# Side-chain replacements in a minibinder against an LprI domain-containing protein

The starting design is a 69-residue helical minibinder directed at a lysozyme inhibitor LprI N-terminal domain-containing protein from unclassified Gammaproteobacteria.

Target sequence, possibly a single domain of the protein: MIKKTITIMFIVCLAACQENLSYSYLMEHPFYLQKQLVKCQSKQKNSENKQTQCESVLTAAADFDLLLSEQWANSLQFGQRIMLAERDWISAKQELEQAKNLLETLQSKKQTSQLELSAASDRVMRAEKTYQHLAQEVRILLAVVSVTNHPE

Starting binder sequence: GKAALLRKAKRLIRELSASGKPEVEQERGILKFLLIMALNDISMATTEEELEATEAAVDEVEEKKAGLQ

In silico complex, binder last:
């Protein structure tokens, strides 16, 4: 009993202490990106290991600036980009559910060929990838808007 | 005060946006990101310590910008 409890708490603590320096996470969390960027630049006594860890941070900061610049140049057009991305995201979610429903139906039938199962499974896999990509794009575009609170 | 620091940060953003050697384009973008985040930090600052920290961050970007020329 005590061993199981200690093990669970220890695993949770390790996960909570781990910094996430993946490009996708940084692009979705600009204030976290800011903090990590300051760390990368303030530790100028560079080891090569530290420079490798900071590559994603530097790339994300530069790419996030490009999105901020786009929003500043034409905020109406940027808003339209968000609406279109959200529409595409909703459509991708619907396609994913349709693909999953078809696969389940085919799996329940005794006469379904392996070719049909493979095709339906591939459709689910592609639909999941598209859905996740669009979900990420929407989160990034909304993160850009969350930063710009003082227009000229 | 806040207004002067905001004007300085906005001026630096315009200067970094207006021109650039292609070989330092990524670093220019990184500096612009820091300045845009500084605009938010200036707006949210409620103490003299917070404002001074933000001013130091803007000044450091200005120094790094000068090094890019």
């Amino acid at each position: 009993m005590i061993k199981k409890t200690i093990t669970i708490m220890f695993i949770v603590c390790l996960a909570a202490c781990q910094e996430n320096l993946s490009y996708s996470y940084l692009m979705e969390h600009p204030f976290y990106l800011q903090k990590q960027l300051v760390k990368c630049q303030s530790k100028q006594k560079n080891s090569e290991n530290k420079q490798t860890q900071c590559e994603s941070v530097l790339t994300a900061a530069a790419d996030f600036d490009l999105l901020l610049s786009e929003q500043w140049a034409n905020s109406l057009q940027f808003g339209q980009r968000i609406m279109l991305a959200e529409r595409d995201w909703i459509s991708a979610k619907q396609e994913l559910e349709q693909a999953k429903n078809l696969l389940e139906t085919l799996q329940s039938k005794k006469q379904t060929s392996q070719l049909e199962l493979s095709a339906a499974s591939d459709r689910v896999m592609r639909a999941e990838k598209t859905y996740q990509h669009l979900a990420q794009e929407v989160r990034i575009l909304l993160a850009v808007v969350s930063v710009t609170n003082h227009p000229e | 005060g806040k207004a002067a620091l905001l004007r300085k940060a906005k001026r630096l953003i315009r200067e970094l946006s207006a021109s650039g050697k292609p070989e330092v384009e990524q670093e220019r973008g990184i500096l612009k990101f820091l300045l845009i985040m500084a605009l938010n930090d200036i707006s949210m600052a409620t103490t003299e310590e917070e404002l001074e920290a933000t001013e130091a961050a803007v000044d450091e970007v200005e120094e790094k910008k000068a090094g890019l020329q």

All structures and effects on binding are computed rather than measured.

The binder rests mainly on its second helix. Its F33 lies among target L33, Q34, L37, A61 and F64, flanked by nonpolar contacts from binder I30, L34, I36 and M37. Binder K32 forms a salt bridge with target D65, while binder I13, I36 and L39 meet target W72. Each mutant is compared with the parent, meaning the best design up to that point.

1. D41→H, in the second helix, is predicted to diminish binding sharply. Binder D41 hydrogen-bonds to target Q34, whereas the mutant cannot be placed reliably on the target. The larger, mostly neutral imidazole may be unable to reproduce the carboxylate's bond. The starting design remains the parent.

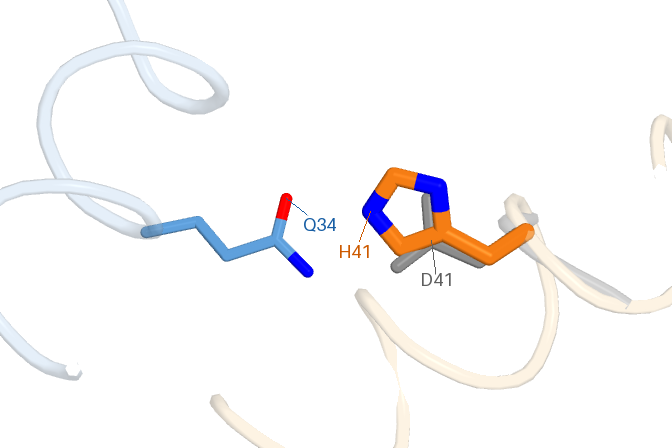
D41→H is overlaid on the parent's pose near target Q34, with the old side chain in gray, the new one in orange and the target in blue. Only one of the repeated predictions is pictured each time, with dashes for its possible hydrogen bonds; only those that persist from model to model count as bonds in the text.

2. With F33→L, in the middle of the binding face, predicted affinity decreases steeply. The phenylalanine ring fills a largely hydrophobic site that includes target L37, A61 and F64. Leucine, though also nonpolar, probably fills too little of it, and no dependable binding mode emerges. F33 is retained.

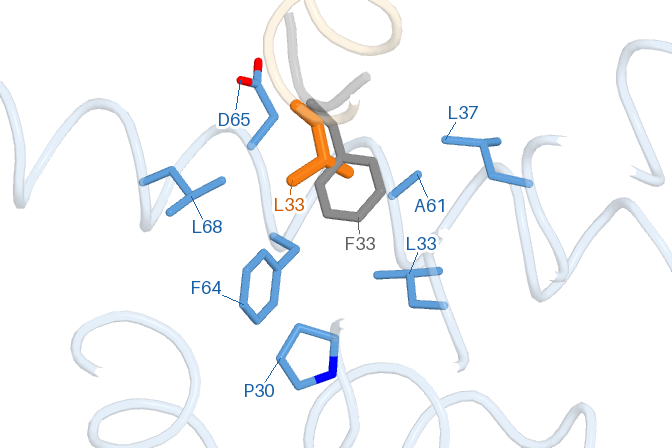
Binder F33→L is shown among target L33, L37, A61, F64 and L68.

3. The second-helix pair M37→I and N40→H scores far below the parent and is set aside. Binder M37 reaches target P30, F31, Q34 and V147, and binder N40 also leans on F31. The mutant's placement is uncertain. Branched isoleucine may lack methionine's flexible reach, or histidine may crowd target F31, but the two effects cannot be separated.

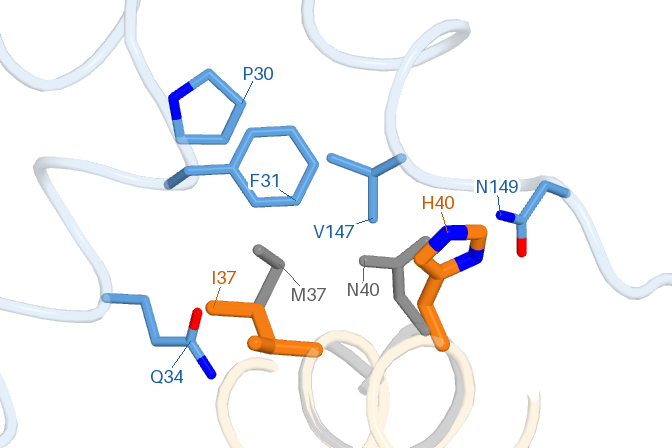
M37→I and N40→H are laid onto the parent's pose beside target P30, F31, Q34 and V147.

4. Combining K10→R in the first helix with F33→L makes the design much less likely to bind, by the model. Binder K10 only grazes target P151 in the parent, and the mutant has no well-defined pose. Since F33→L alone gives a similar result, loss of the ring is the simplest explanation. Neither replacement is kept.

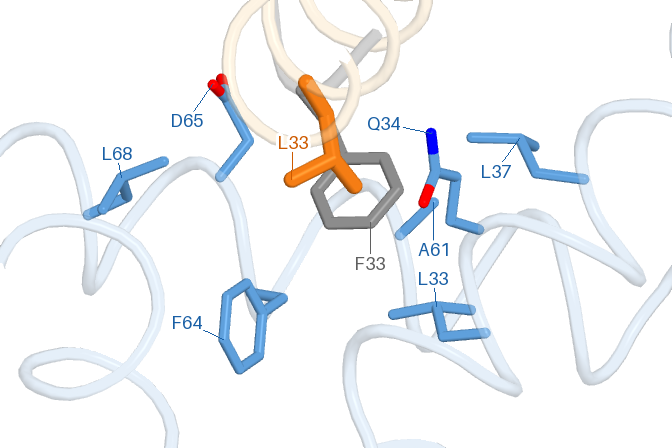
The F33→L replacement of this pair appears with target L33, Q34, L37, A61 and F64.

5. L6→R, in the first helix, is expected to enhance affinity, and this mutant becomes the parent. Neither side chain makes a persistent contact with the target, and binder L39 loses its packing against target W72. The contacts therefore do not explain the gain.

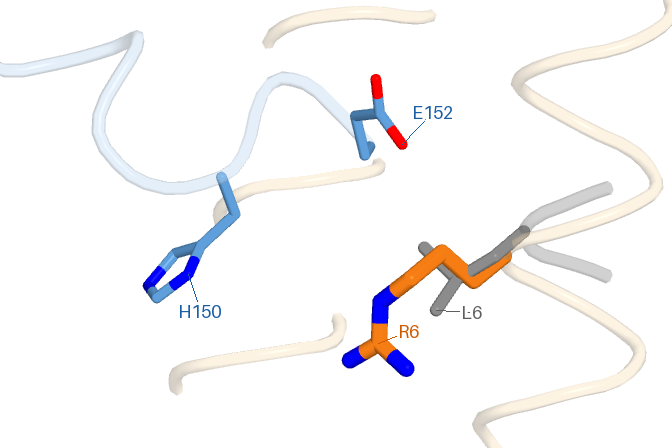
L6→R is shown with target H150 and E152.

6. Predicted affinity decreases greatly when Q26→F accompanies F33→L, so the parent stands. Binder Q26, in the second helix, lightly brushes target L58, T59 and A62, and the mutant finds no convincing position. A new ring at this margin apparently cannot make up for the one removed from the centre, and it may carry a cost of its own.

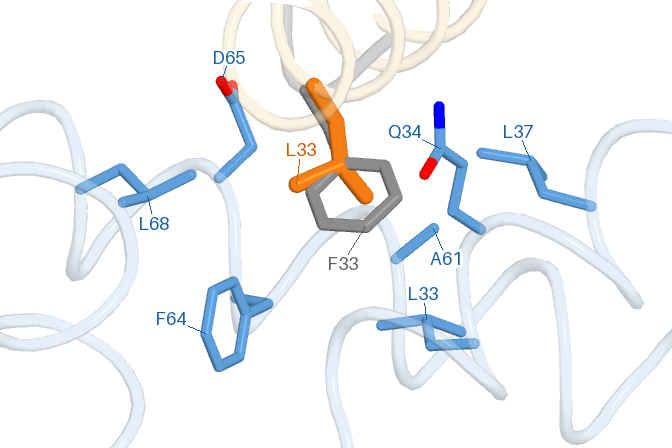
F33→L in this double mutant is drawn among target L33, Q34, L37, F64 and L68.

7. K10→R alone scores about level with the parent and is not adopted. Binder K10 now packs against target E152, while arginine only skims P151 and E152. The shared positive charge may matter more than close packing here. This result also supports F33→L as the source of the loss in mutant 4.

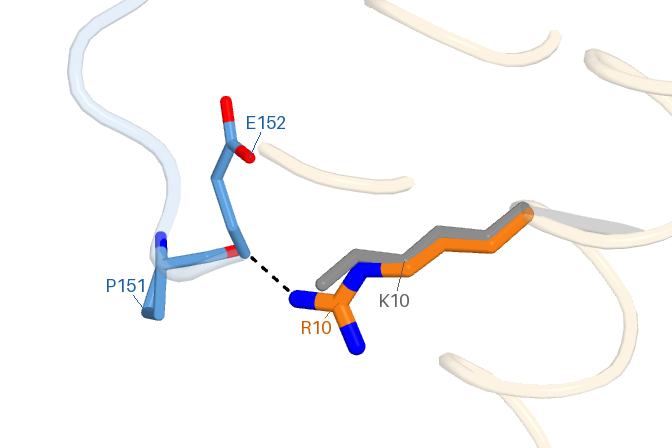
K10→R is shown beside target P151 and E152.

8. F33→V is expected to reduce affinity severely. The parent's ring spans the site from target L33 to F64, whereas the valine mutant has no trustworthy pose. Valine is shorter than leucine and less favorable in a helix, so it plausibly leaves the site underfilled. The parent is unchanged.

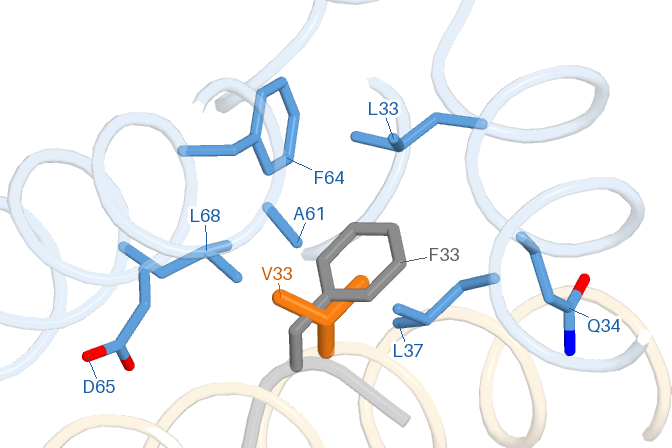
Binder F33→V appears among target L33, L37, A61 and F64.

9. Together, the first-helix replacements K10→A and I13→M are predicted to diminish binding strongly and are dropped. In the parent, K10 contacts target E152 and I13 contacts target W72, but the mutant's contacts cannot be assigned. Losing a positive charge near the glutamate, placing a longer chain against the tryptophan, or both could be responsible.

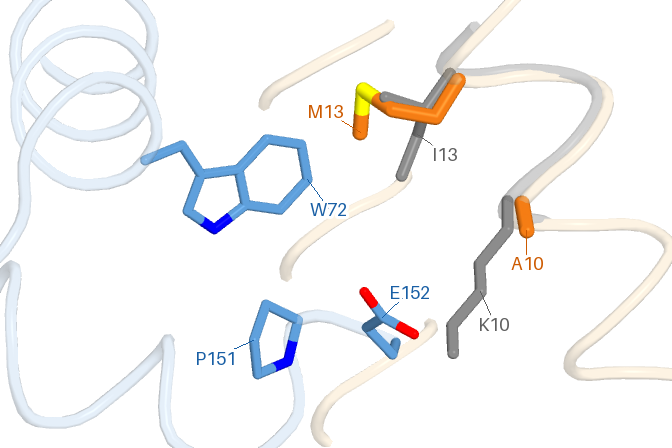
K10→A and I13→M are superimposed on the parent's pose with target W72, P151 and E152.

10. The Q26→L mutant scores far below the parent. Glutamine has only glancing contact with target L58, T59 and A62, yet with leucine the complex is no longer reliably modelled. This margin may prefer a polar side chain, although such light contacts do not account for so large a loss. Q26 stays.

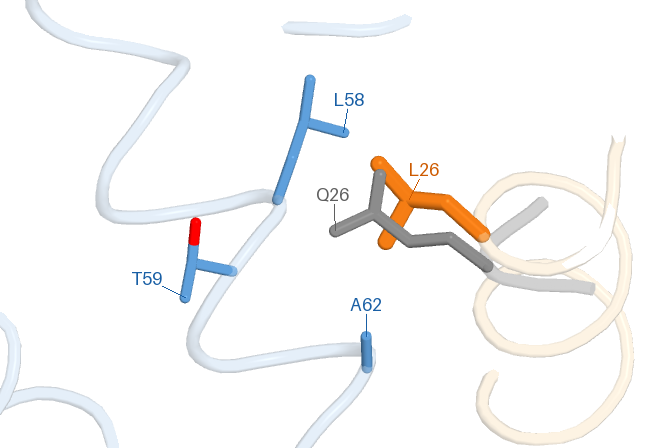
Q26→L is shown next to target L58, T59 and A62.

11. With I13→V in the first helix and L34→Q in the second, predicted affinity increases, and both are carried forward. The shorter V13 gives up steady contact with target W72. Binder Q34 preserves leucine's packing against target L37 and adds a hydrogen bond to target Q41. An amide seems well suited to this boundary between nonpolar and polar surface, but neither replacement is tested alone.

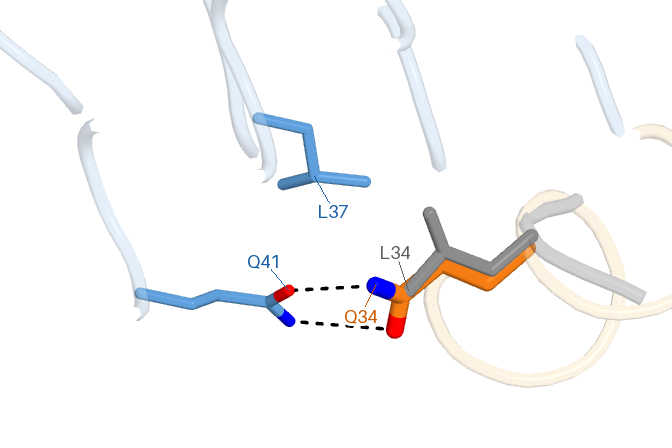
Binder L34→Q is drawn with target L37 and Q41.

12. A mutant bearing F33→I and N40→V is far less likely to bind, by the model, and is discarded. It alters both the ring in the central site and the binder residue resting on target F31, and its pose is unresolved. The result fits the other aliphatic replacements of F33, though V40 may contribute.

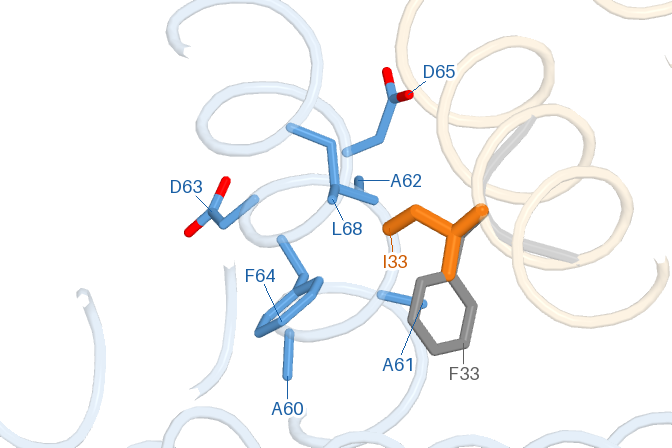
F33→I is overlaid on the parent's pose near target A61, F64, D65 and L68.

13. Q34→N with L39→Y, both in the binder's second helix, is expected to reduce affinity substantially. The parent's Q34 engages target L37 and Q41, while its L39 has no lasting contact. With no secure placement for the mutant, the cause is open: asparagine may be too short to reach Q41, or tyrosine too bulky for its surroundings. Neither is retained.

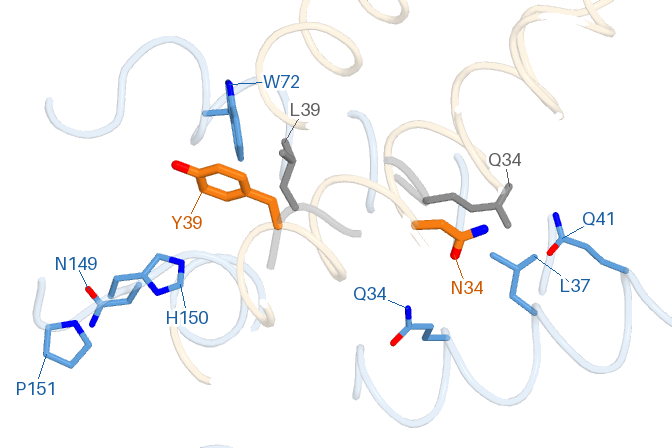
Binder Q34→N and L39→Y are shown with target Q34, L37, Q41, W72 and H150.

14. I36→F, one helical turn from binder F33, is predicted to boost binding and gives the new parent. Isoleucine contacts only target L68 in the preceding parent, whereas phenylalanine covers L68, S69 and W72. Binder K10 and L39 also gain contact with target W72, and binder F33 with target L68. The broader ring appears to fill this patch and draw the neighboring packing together.

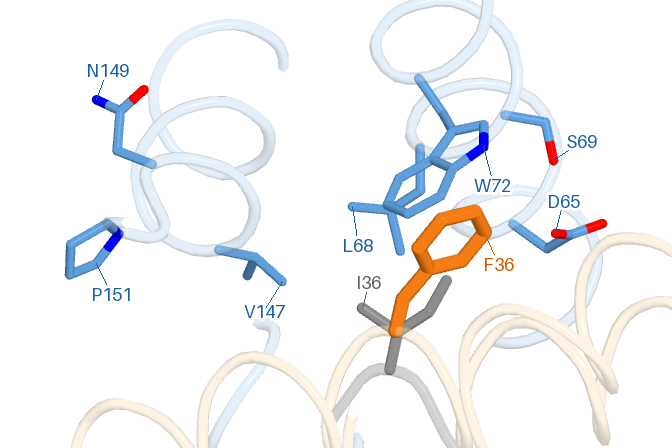
I36→F appears with target D65, L68, S69 and W72.

15. G29→R, in the second helix, leaves predicted affinity essentially unchanged. Glycine scarcely meets target A61, A62 and D65, while arginine lies against A62, D65 and L66. The cost of ordering and partly desolvating a long charged chain may offset the added contact. The parent keeps G29.

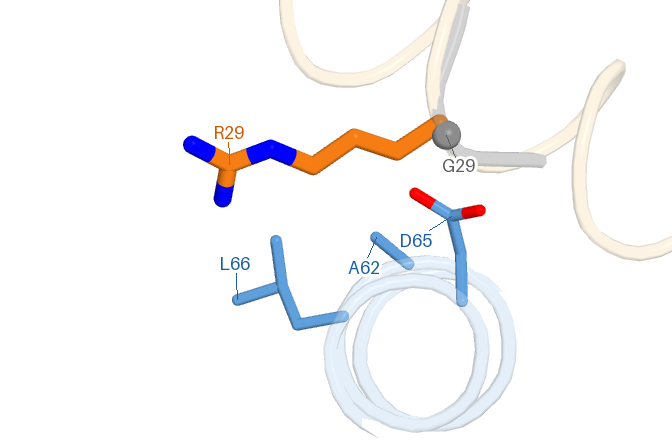
G29→R is shown beside target A62, D65 and L66.

16. The R6→S mutant is about as likely to bind as the parent, by the model, and R6 stays. Neither residue holds a steady contact with the target. Elsewhere, binder V13 gains contact with target W72 as binder K10 and L39 lose it. Arginine thus seems dispensable in this background, and the gain in mutant 5 may reflect the removal of leucine.

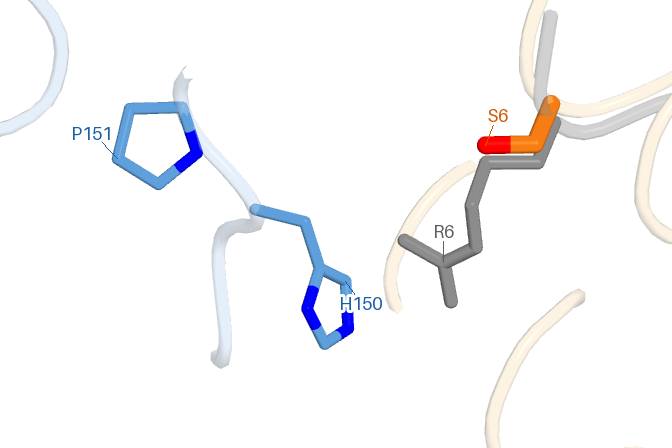
R6→S is drawn with target H150 and P151.

The best design overall is mutant 14, which carries L6→R, I13→V, L34→Q and I36→F. It scores far above the starting design, and its interface is predicted with confidence.

Final binder sequence: GKAALRRKAKRLVRELSASGKPEVEQERGILKFQLFMALNDISMATTEEELEATEAAVDEVEEKKAGLQ

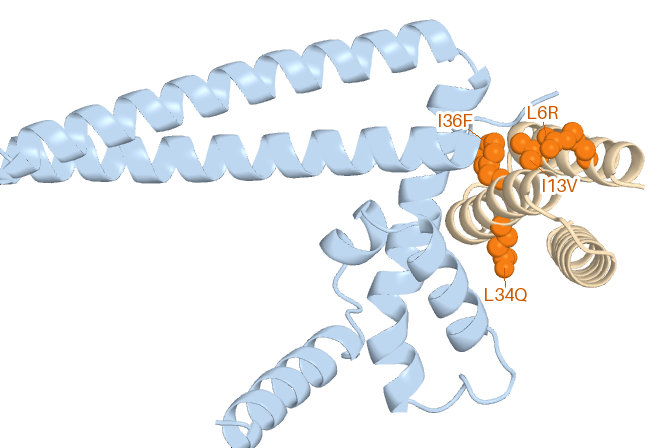
The final complex is shown with the target in pale blue, the binder in pale orange and the side chains that differ from the start as orange spheres.

For this target, the predictions favor a binder helix with an aromatic centre: F33 in the site lined by target L33, L37, A61 and F64, and F36 across target L68, S69 and W72. Nonpolar I30 and flexible M37 extend the binder's packing on either side. Polar partners surround this core, with binder K32 bonding to target D65 and S69, binder Q34 to target Q41, binder D41 to target Q34, and binder S43 to target H150. There is latitude at binder position 6 (arginine or serine), position 10 (lysine or arginine) and position 29 (glycine or arginine).

The predictions disfavor smaller aliphatic side chains at binder position 33, histidine at 41 and leucine at 26. They also disfavor M37→I with N40→H, K10→A with I13→M, and Q34→N with L39→Y, although the responsibility within each pair is unresolved.